What a Nanobody Needs to Bind a Bacterial Helix-Turn-Helix Protein

The target is a bacterial helix-turn-helix domain protein, or possibly one domain of it.

Target sequence: MKAARLETSPRLQRVLDYLSDGREHSTLDIVVGASVCAVNSCIAELRANGYHITCRREGDVWLYRLVARAEAA

The binder is a nanobody, numbered sequentially along its chain rather than by an antibody scheme.

Starting sequence: QVQLVQSGGGLVQAGGSLRLSCAASVRVSSIMFNGWYRQAPGKQRELVADILKRGGLIYADSGKGRFTISRDNAKNTVYLQMNRLKPEDTAVYYCHALSLSRGAEEAWGQGTQVTVSS

Here is the predicted structure of the unmutated complex.
């Protein structure tokens, strides 16, 4: 399965933009804040595009945070 | 096209400070990643610091605690404050920007030499 390219995917761009405050966000926060449905898929695709996104659990909530990116080719 | 113009490098004694500036041709508040890379002779270019569109900050371990990146939207400029400089910080420093406002558009500054004497 090939990840969508960031430069041609408005949904991936919205998620990246939402995470660009460097803070932790829940799955629901991302659904609402970036107007996307499939958060897990978007995160997986962003990771394939070279973005380092951590995921940790706090209680029943998963929290995502953008922490780095691979150097552009 | 995003164009980046750098200033602020030079020669400094160990323990000293320098501030690098990078002025952009587009609003710096709209740039997804804006930051600094460096390349020492014989080494690969490495990230130093990034400031993200909505304020996220990323620092490499090599300068953590000594370097501070900041953004001044009124002057359309990003700054790298480098304190307690070491000879190991000697490198050419490049400003970098990735903008998504017109698809993925990447730009590099012209580079500025930072030399730290022991």
């Amino acid at each position: 399965m090939k990840a969508a390219r960031l430069e041609t995917s408005p949904r991936l761009q919205r998620v990246l933009d939402y995470l660009s405050d460097g803070r932790e966000h829940s799955t629901l926060d991302i659904v609402v804040g970036a107007s996307v449905c499939a958060v897990n898929s978007c995160i997986a695709e962003l990771r394939a595009n070279g973005y380092h996104i951590t995921c940790r659990r706090e209680g029943d909530v998963w929290l995502y945070r953008l922490v780095a990116r691979a150097e552009a080719a | 096209q995003v164009q980046l113009v750098q200033s602020g490098g030079g020669l400094v004694q160990a323990g000293g400070s320098l501030r690098l500036s990078c002025a952009a041709s587009v609003r710096v508040s709209s740039i997804m990643f804006n930051g600094w890379y460096r390349q020492a002779p014989g080494k690969q270019r490495e990230l130093v610091a990034d400031i993200l569109k909505r304020g996220g900050l990323i620092y490499a371990d090599s300068g953590k605690g000594r370097f501070t990146i900041s953004r001044d939207n009124a002057k359309n400029t990003v700054y790298l404050q480098m304190n307690r400089l070491k000879p190991e910080d000697t490198a050419v420093y490049y400003c970098h920007a990735l903008s998504l406002s017109r698809g993925a558009e990447e730009a590099w500054g012209q580079g500025t030499q930072v030399t730290v004497s022991s």

The site on the target spans a helix (Q13, L16, D17, Y18, S20), a strand (L66, V67, A68) and loop residues including L6, E7, D21, Y51 and R69. All structures and outcomes here come from computation, not measurement. Each mutant is made from the current lead, the best design so far, and compared with it. Mutations are always in the binder.

1. Q: L98 in CDR3 only grazes target Y51 and R69. What follows from L to Q at position 98? A: The mutation is predicted to destabilize the complex greatly, and is dropped. No reliable pose emerges. Such faint contacts do not explain the loss, though the leucine may support its own loop.

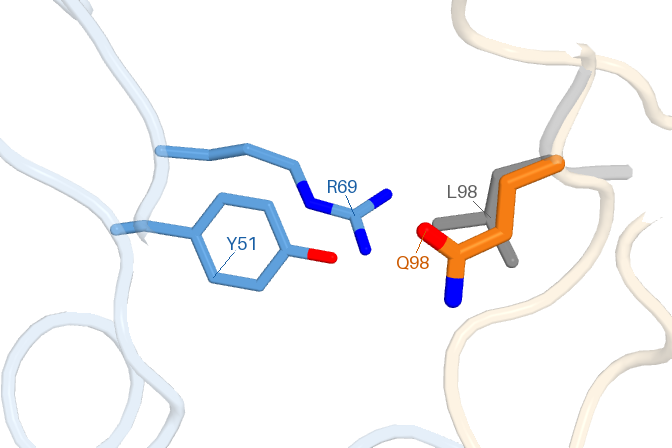
L to Q at position 98, overlaid on the lead's pose near target Y51 and R69, with the old side chain gray, the new one orange and target residues blue. Dashes in these pictures mark polar contacts in a single prediction; only those that persist from model to model count as bonds in the text.

2. Q: R54 in CDR2 lies against target D17, Y18, S20 and D21, with backbone hydrogen bonds to S20. How does R to F at position 54 fare? A: The modelled interaction gets weaker, so arginine stays. The mutant cannot be placed with confidence. A positive, hydrogen-bonding side chain probably suits the neighboring aspartates better than a nonpolar ring.

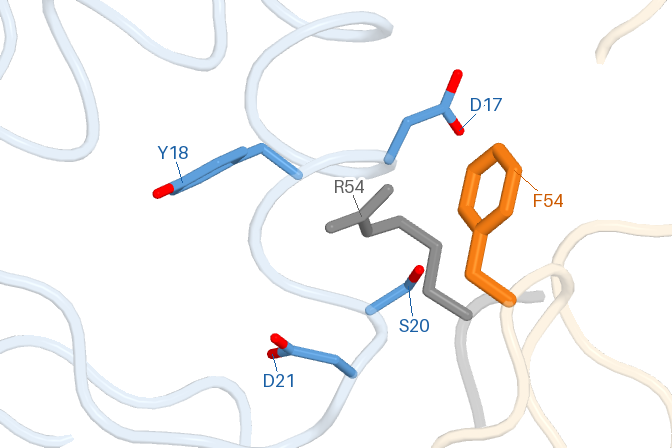
R to F at position 54, beside target D17, Y18, S20 and D21.

3. Q: In CDR3, H96 brushes target R69, L100 rests on target L6 and Q13, and A104 meets target E7. What about H to V at position 96, L to M at position 100 and A to N at position 104 together? A: The set is predicted to be very damaging and is discarded. With no trustworthy pose and simultaneous changes, no single mutation can be blamed.

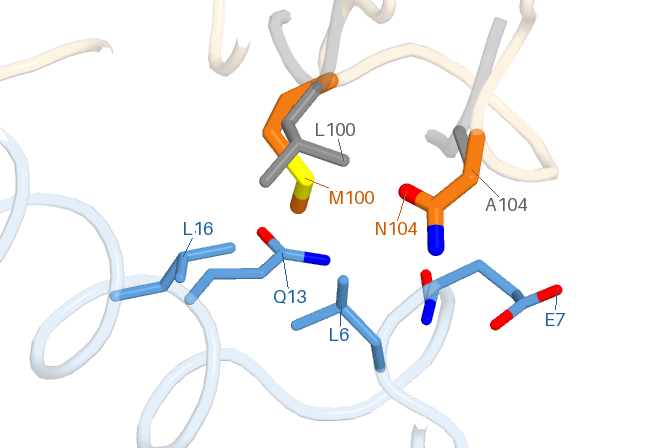
L to M at position 100 and A to N at position 104, overlaid on the lead's pose near target L6, E7, Q13 and L16.

4. Q: I58 in CDR2 sits against target V67. What does I to N at position 58 do? A: It is predicted to be tolerated, with no clear gain, and the lead is unchanged. N58 still touches V67 and hydrogen-bonds to its backbone and to target R65. Binder F33 and L57 also gain contacts, while A104 leaves target E7. The new hydrogen bonds may merely repay the cost of taking polar groups out of water.

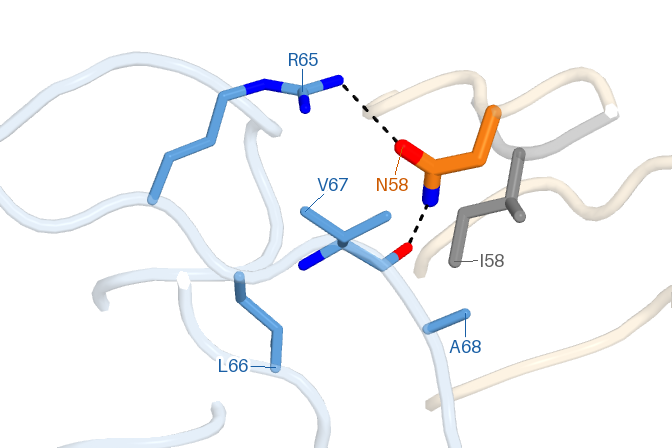
I to N at position 58, beside target R65, L66, V67 and A68.

5. Q: Binder L52 in CDR2 contacts target S20 and L66, I58 contacts V67, and A104 contacts E7. What comes of L to D at position 52, I to T at position 58 and A to T at position 104? A: This mutant is predicted to bind much more weakly and is set aside. Its pose is uncertain. Putting a charge against target L66 could be costly, but that mutation is not tested alone.

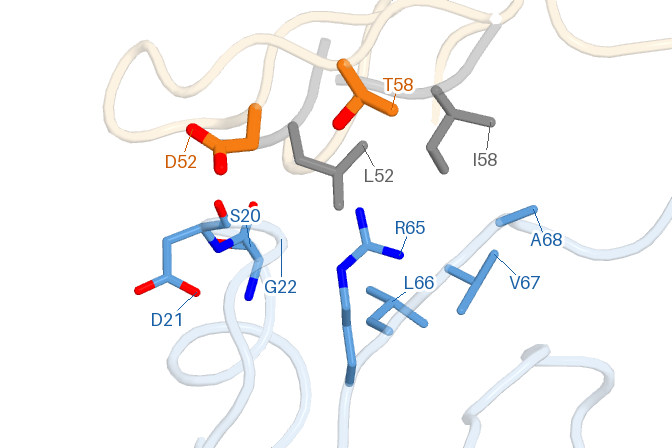
L to D at position 52 and I to T at position 58, near target S20 and the R65 to A68 stretch.

6. Q: The lead still has I58 against target V67. What happens with I to F at position 58? A: The mutation is predicted to stabilize the complex, and this mutant becomes the current lead. F58 lies on target A68. A broad ring plausibly covers the surface around that small side chain well.

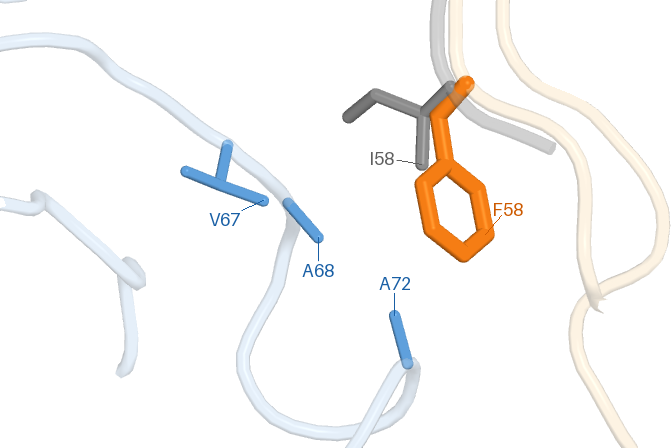
I to F at position 58, beside target V67, A68 and A72.

7. Q: L100 leans on target L6 and Q13. How does L to I at position 100 compare? A: The swap is predicted to be harmless but no real improvement, so it is not kept. I100 touches the same residues, suggesting that either hydrophobic shape fits.

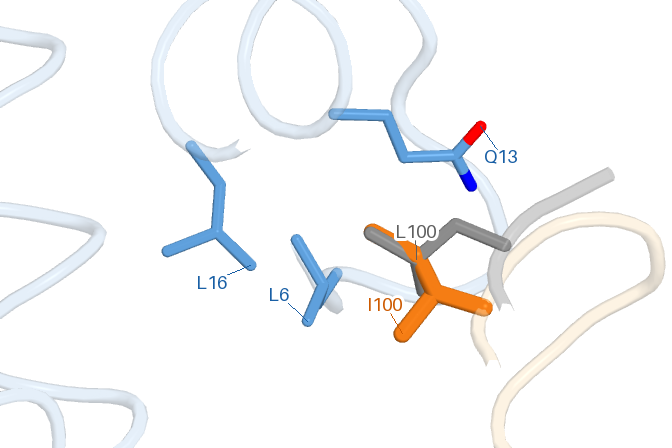
L to I at position 100, beside target L6, Q13 and L16.

8. Q: In this lead, R54 forms a salt bridge with target D21 and hydrogen bonds with Y18 and S20. Binder G103 skims target E7 and Q13, and A104 touches E7. What results from R to Y at position 54, G to S at position 103 and A to K at position 104? A: The modelled interaction gets far weaker, and none is retained. No dependable pose is found. Losing the arginine may contribute, as in mutant 2, but the CDR3 mutations could matter too.

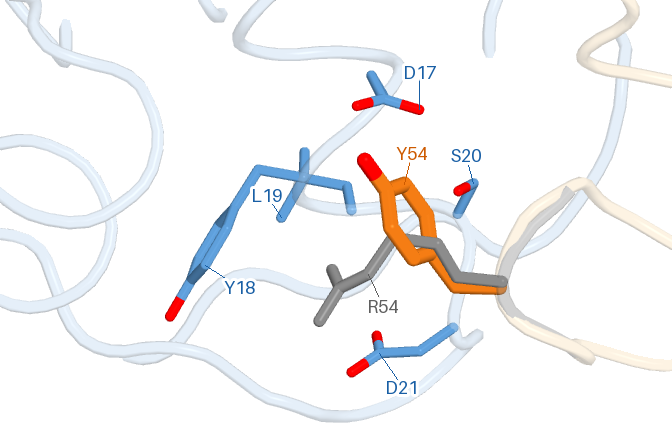
R to Y at position 54, overlaid on the lead's pose near target D17 to D21.

9. Q: F58 covers target A68. What is the effect of F to D at position 58? A: It is predicted to be harmful, so phenylalanine remains. D58 makes a salt bridge with target R69, but the pose shifts. Binder M32, F33 and R54 lose their respective contacts with target D17, L16 and D21. The new ion pair apparently does not make up for the loosened grip around the helix.

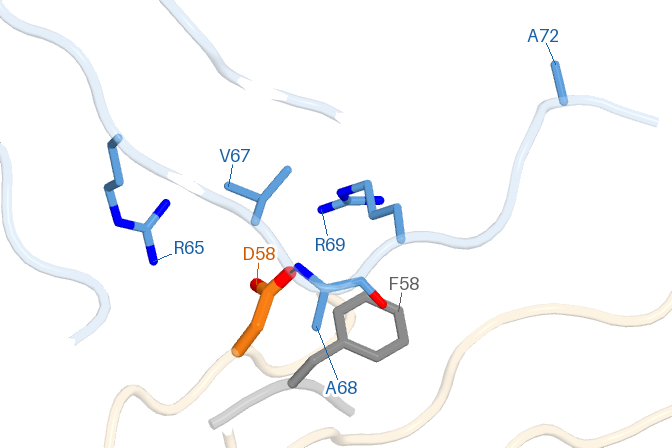
F to D at position 58, beside target V67, A68 and R69.

10. Q: S99 in CDR3 has no lasting contact with the target, while L100 meets target L6 and Q13. What about S to R at position 99 with L to I at position 100? A: The pair is predicted to be advantageous and both enter the current lead. I100 keeps the same partners, and R99 makes no consistent contact. Since I100 alone was neutral, R99 probably matters, by itself or in combination, although the contacts do not show why.

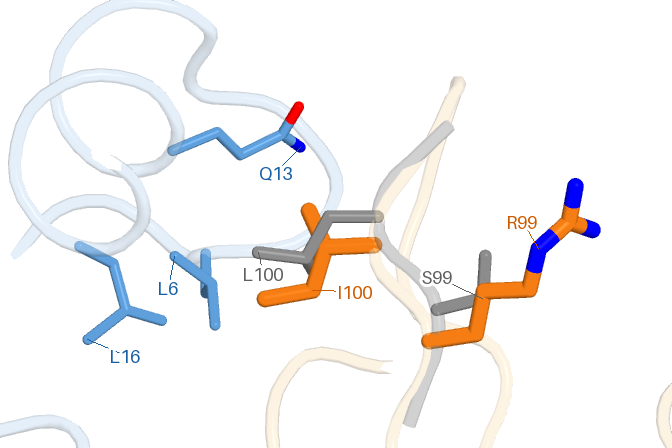
S to R at position 99 and L to I at position 100, near target L6, Q13 and L16.

11. Q: F33 in CDR1 touches target L16, Y51, L66, A68 and R69. Binder R54 engages target D17, Y18, S20 and D21, and A104 meets E7. How do F to M at position 33, R to K at position 54 and A to F at position 104 fare? A: They are predicted to destabilize the complex severely and are left behind. M33 no longer reaches L16. K54 forms a salt bridge with D17 but lacks arginine's bridge to D21 and hydrogen bond to Y18. F104 adds contact with target L6. The losses may outweigh the gains, though the individual effects cannot be separated.

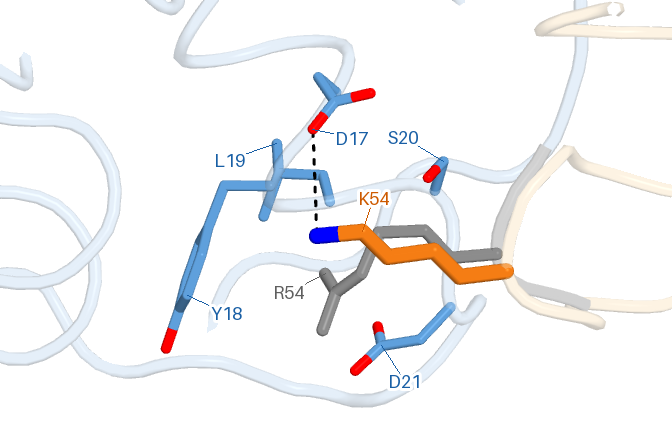
R to K at position 54, beside target D17 to D21.

12. Q: Binder L52 rests on target S20 and L66, S101 grazes Q13, and A104 touches E7. What follows from L to F at position 52, S to G at position 101 and A to G at position 104? A: The mutant is predicted to bind much more tightly and becomes the current lead. F52 reaches target V67 as well as S20 and L66, while the glycines make little or no contact. Binder D50 gains a salt bridge to target R69 as E106 loses one, and binder F33 and F58 lose touch with target A68 and V67, respectively. The ring may fill the space between helix and strand, but this mutant alone cannot assign credit.

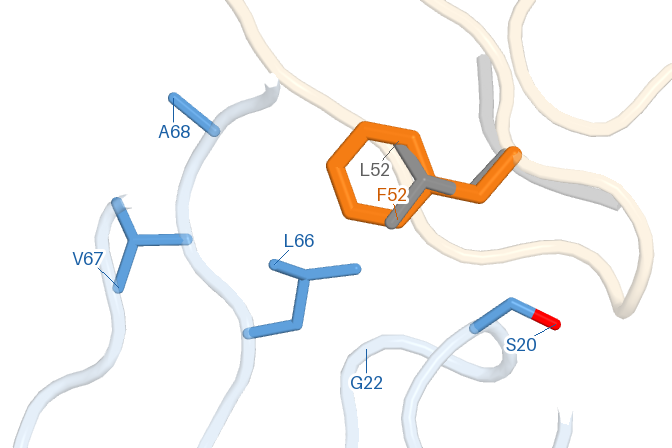
L to F at position 52, beside target S20, G22, L66, V67 and A68.

13. Q: Binder F33 contacts target L16, Y51, L66 and R69, D50 pairs with R69, and G55 shares a backbone hydrogen bond with S20. What comes of F to P at position 33, D to N at position 50 and G to F at position 55? A: The combination is predicted to be highly damaging, and the lead stands. No credible pose results. Removing a ring, neutralizing a charge and crowding a backbone contact could each be responsible.

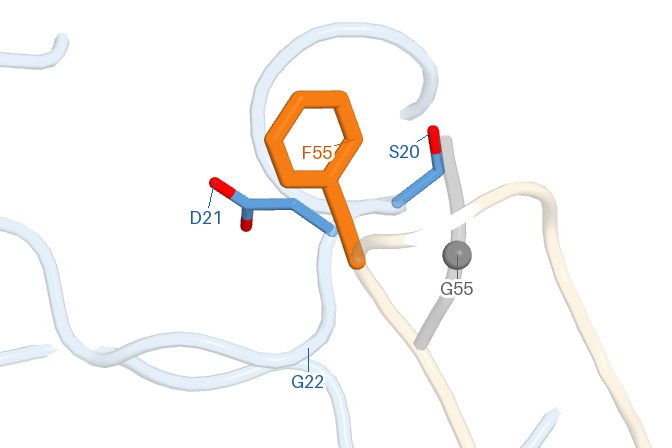
G to F at position 55, overlaid on the lead's pose near target S20, D21 and G22.

14. Q: F52 spans target S20, L66 and V67. What does F to L at position 52 do by itself? A: The modelled interaction gets much weaker, so F52 is kept. Leucine holds S20 and L66 but misses V67, which binder F58 now touches. This isolates position 52: the ring matters greatly in this lead, probably because it fills more space against the strand.

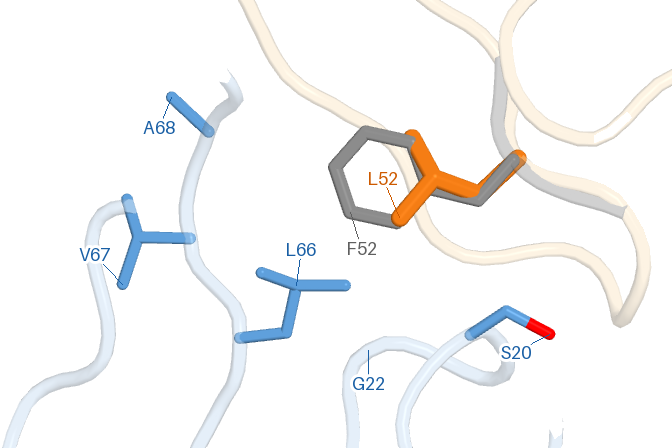
F to L at position 52, beside target S20, G22, L66, V67 and A68.

15. Q: M32 in CDR1 lies along target L16 and D17. How does M to W at position 32 compare? A: It is predicted to be tolerated, with little change, and is not adopted. W32 keeps those contacts and adds target Q13. There seems to be room for bulk here, but little reward.

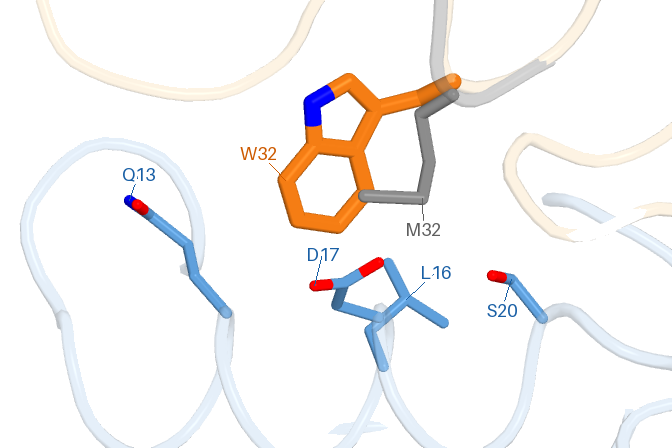
M to W at position 32, beside target Q13, L16, D17 and S20.

16. Q: Binder M32 touches target L16 and D17, and H96 now hydrogen-bonds to target R69. What about M to R at position 32 with H to Y at position 96? A: The pair is predicted to be harmful and is not carried forward. R32 touches target Q13 and forms a salt bridge with D17, but leaves L16. Y96 only brushes R69, and binder D50 loses its bridge to that residue, although L98 gains contact there. Either mutation could account for the decline.

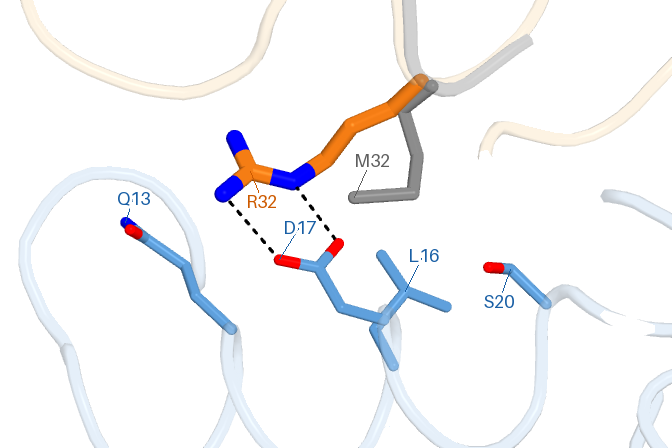
M to R at position 32, beside target Q13, L16, D17 and S20.

17. Q: F58 sits on target A68. What happens with F to R at position 58? A: The mutant is predicted to bind far more weakly, and F58 stays. R58 keeps the A68 contact and hydrogen-bonds to the backbone of target R69, which binder L98 also touches. However, the D50 salt bridge disappears, and binder M32 and F33 lose target D17 and L16, as in mutant 9. A charge of either sign here seems to unsettle the wider interface.

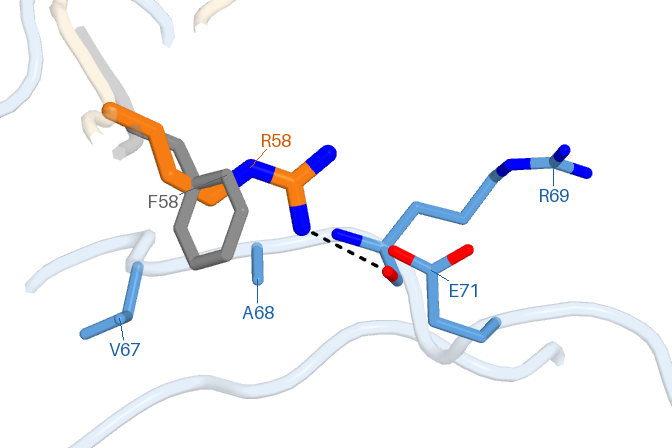
F to R at position 58, beside target V67, A68, R69 and E71.

18. Q: Binder F52 contacts target S20, L66 and V67, and I100 contacts L6 and Q13. What results from F to L at position 52 with I to L at position 100? A: Together they are predicted to destabilize the complex greatly, and the lead is retained. L52 misses V67, binder F33 loses target L66, and L100 keeps the same partners. Given mutants 7 and 14, position 52 is the likely cause.

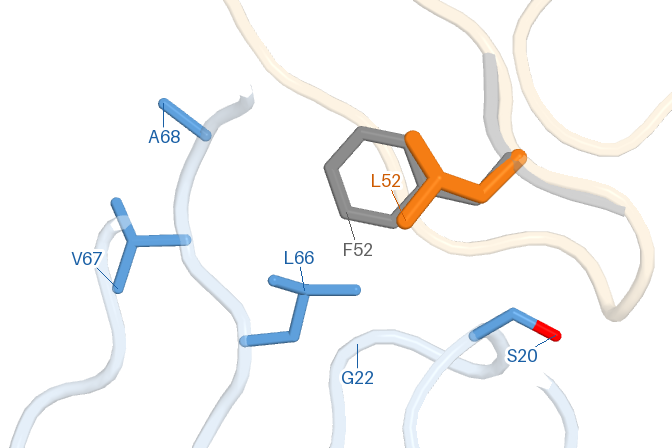
F to L at position 52, near target S20, G22, L66, V67 and A68.

The best design overall is mutant 12, which has a confidently modelled interface and is predicted to bind much more tightly than the start. It carries L to F at position 52, I to F at position 58, S to R at position 99, L to I at position 100, S to G at position 101 and A to G at position 104.

Final sequence: QVQLVQSGGGLVQAGGSLRLSCAASVRVSSIMFNGWYRQAPGKQRELVADIFKRGGLFYADSGKGRFTISRDNAKNTVYLQMNRLKPEDTAVYYCHALRIGRGGEEAWGQGTQVTVSS

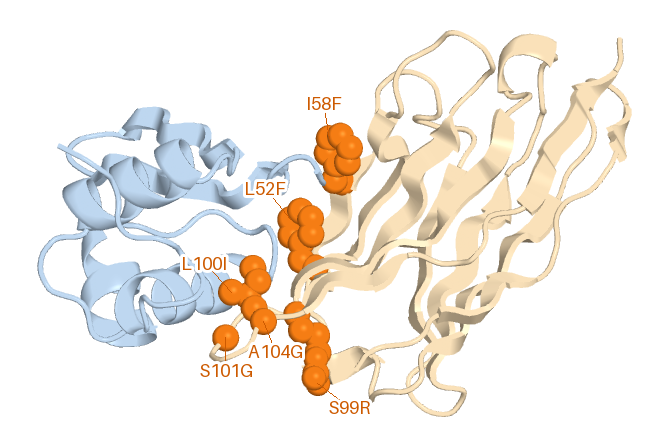
The whole final complex, with the target pale blue, the binder pale orange and side chains that differ from the start as orange spheres.

What does this target want? The predictions favor phenylalanine at binder position 52, across target S20, L66 and V67, and at position 58, over target A68. They also favor arginine at position 54, near target D21. The best model retains binder F33 against target L16, Y51, L66 and R69, and G55 and G56 hydrogen-bonded to the backbone of target S20. Binder K53 pairs with target D17, while D50 and H96 hold target R69. None of these retained residues is tested alone.

Binder position 32 accepts methionine or tryptophan, and position 100 leucine or isoleucine. Leucine at 98 and arginine at 99 appear useful for reasons the contacts leave open. The predictions argue against shrinking F52 to leucine, placing a charge at 58, trading R54 for a ring or putting glutamine at 98. They do not favor a new salt bridge or hydrogen bond that comes at the expense of existing contacts with the target's helix.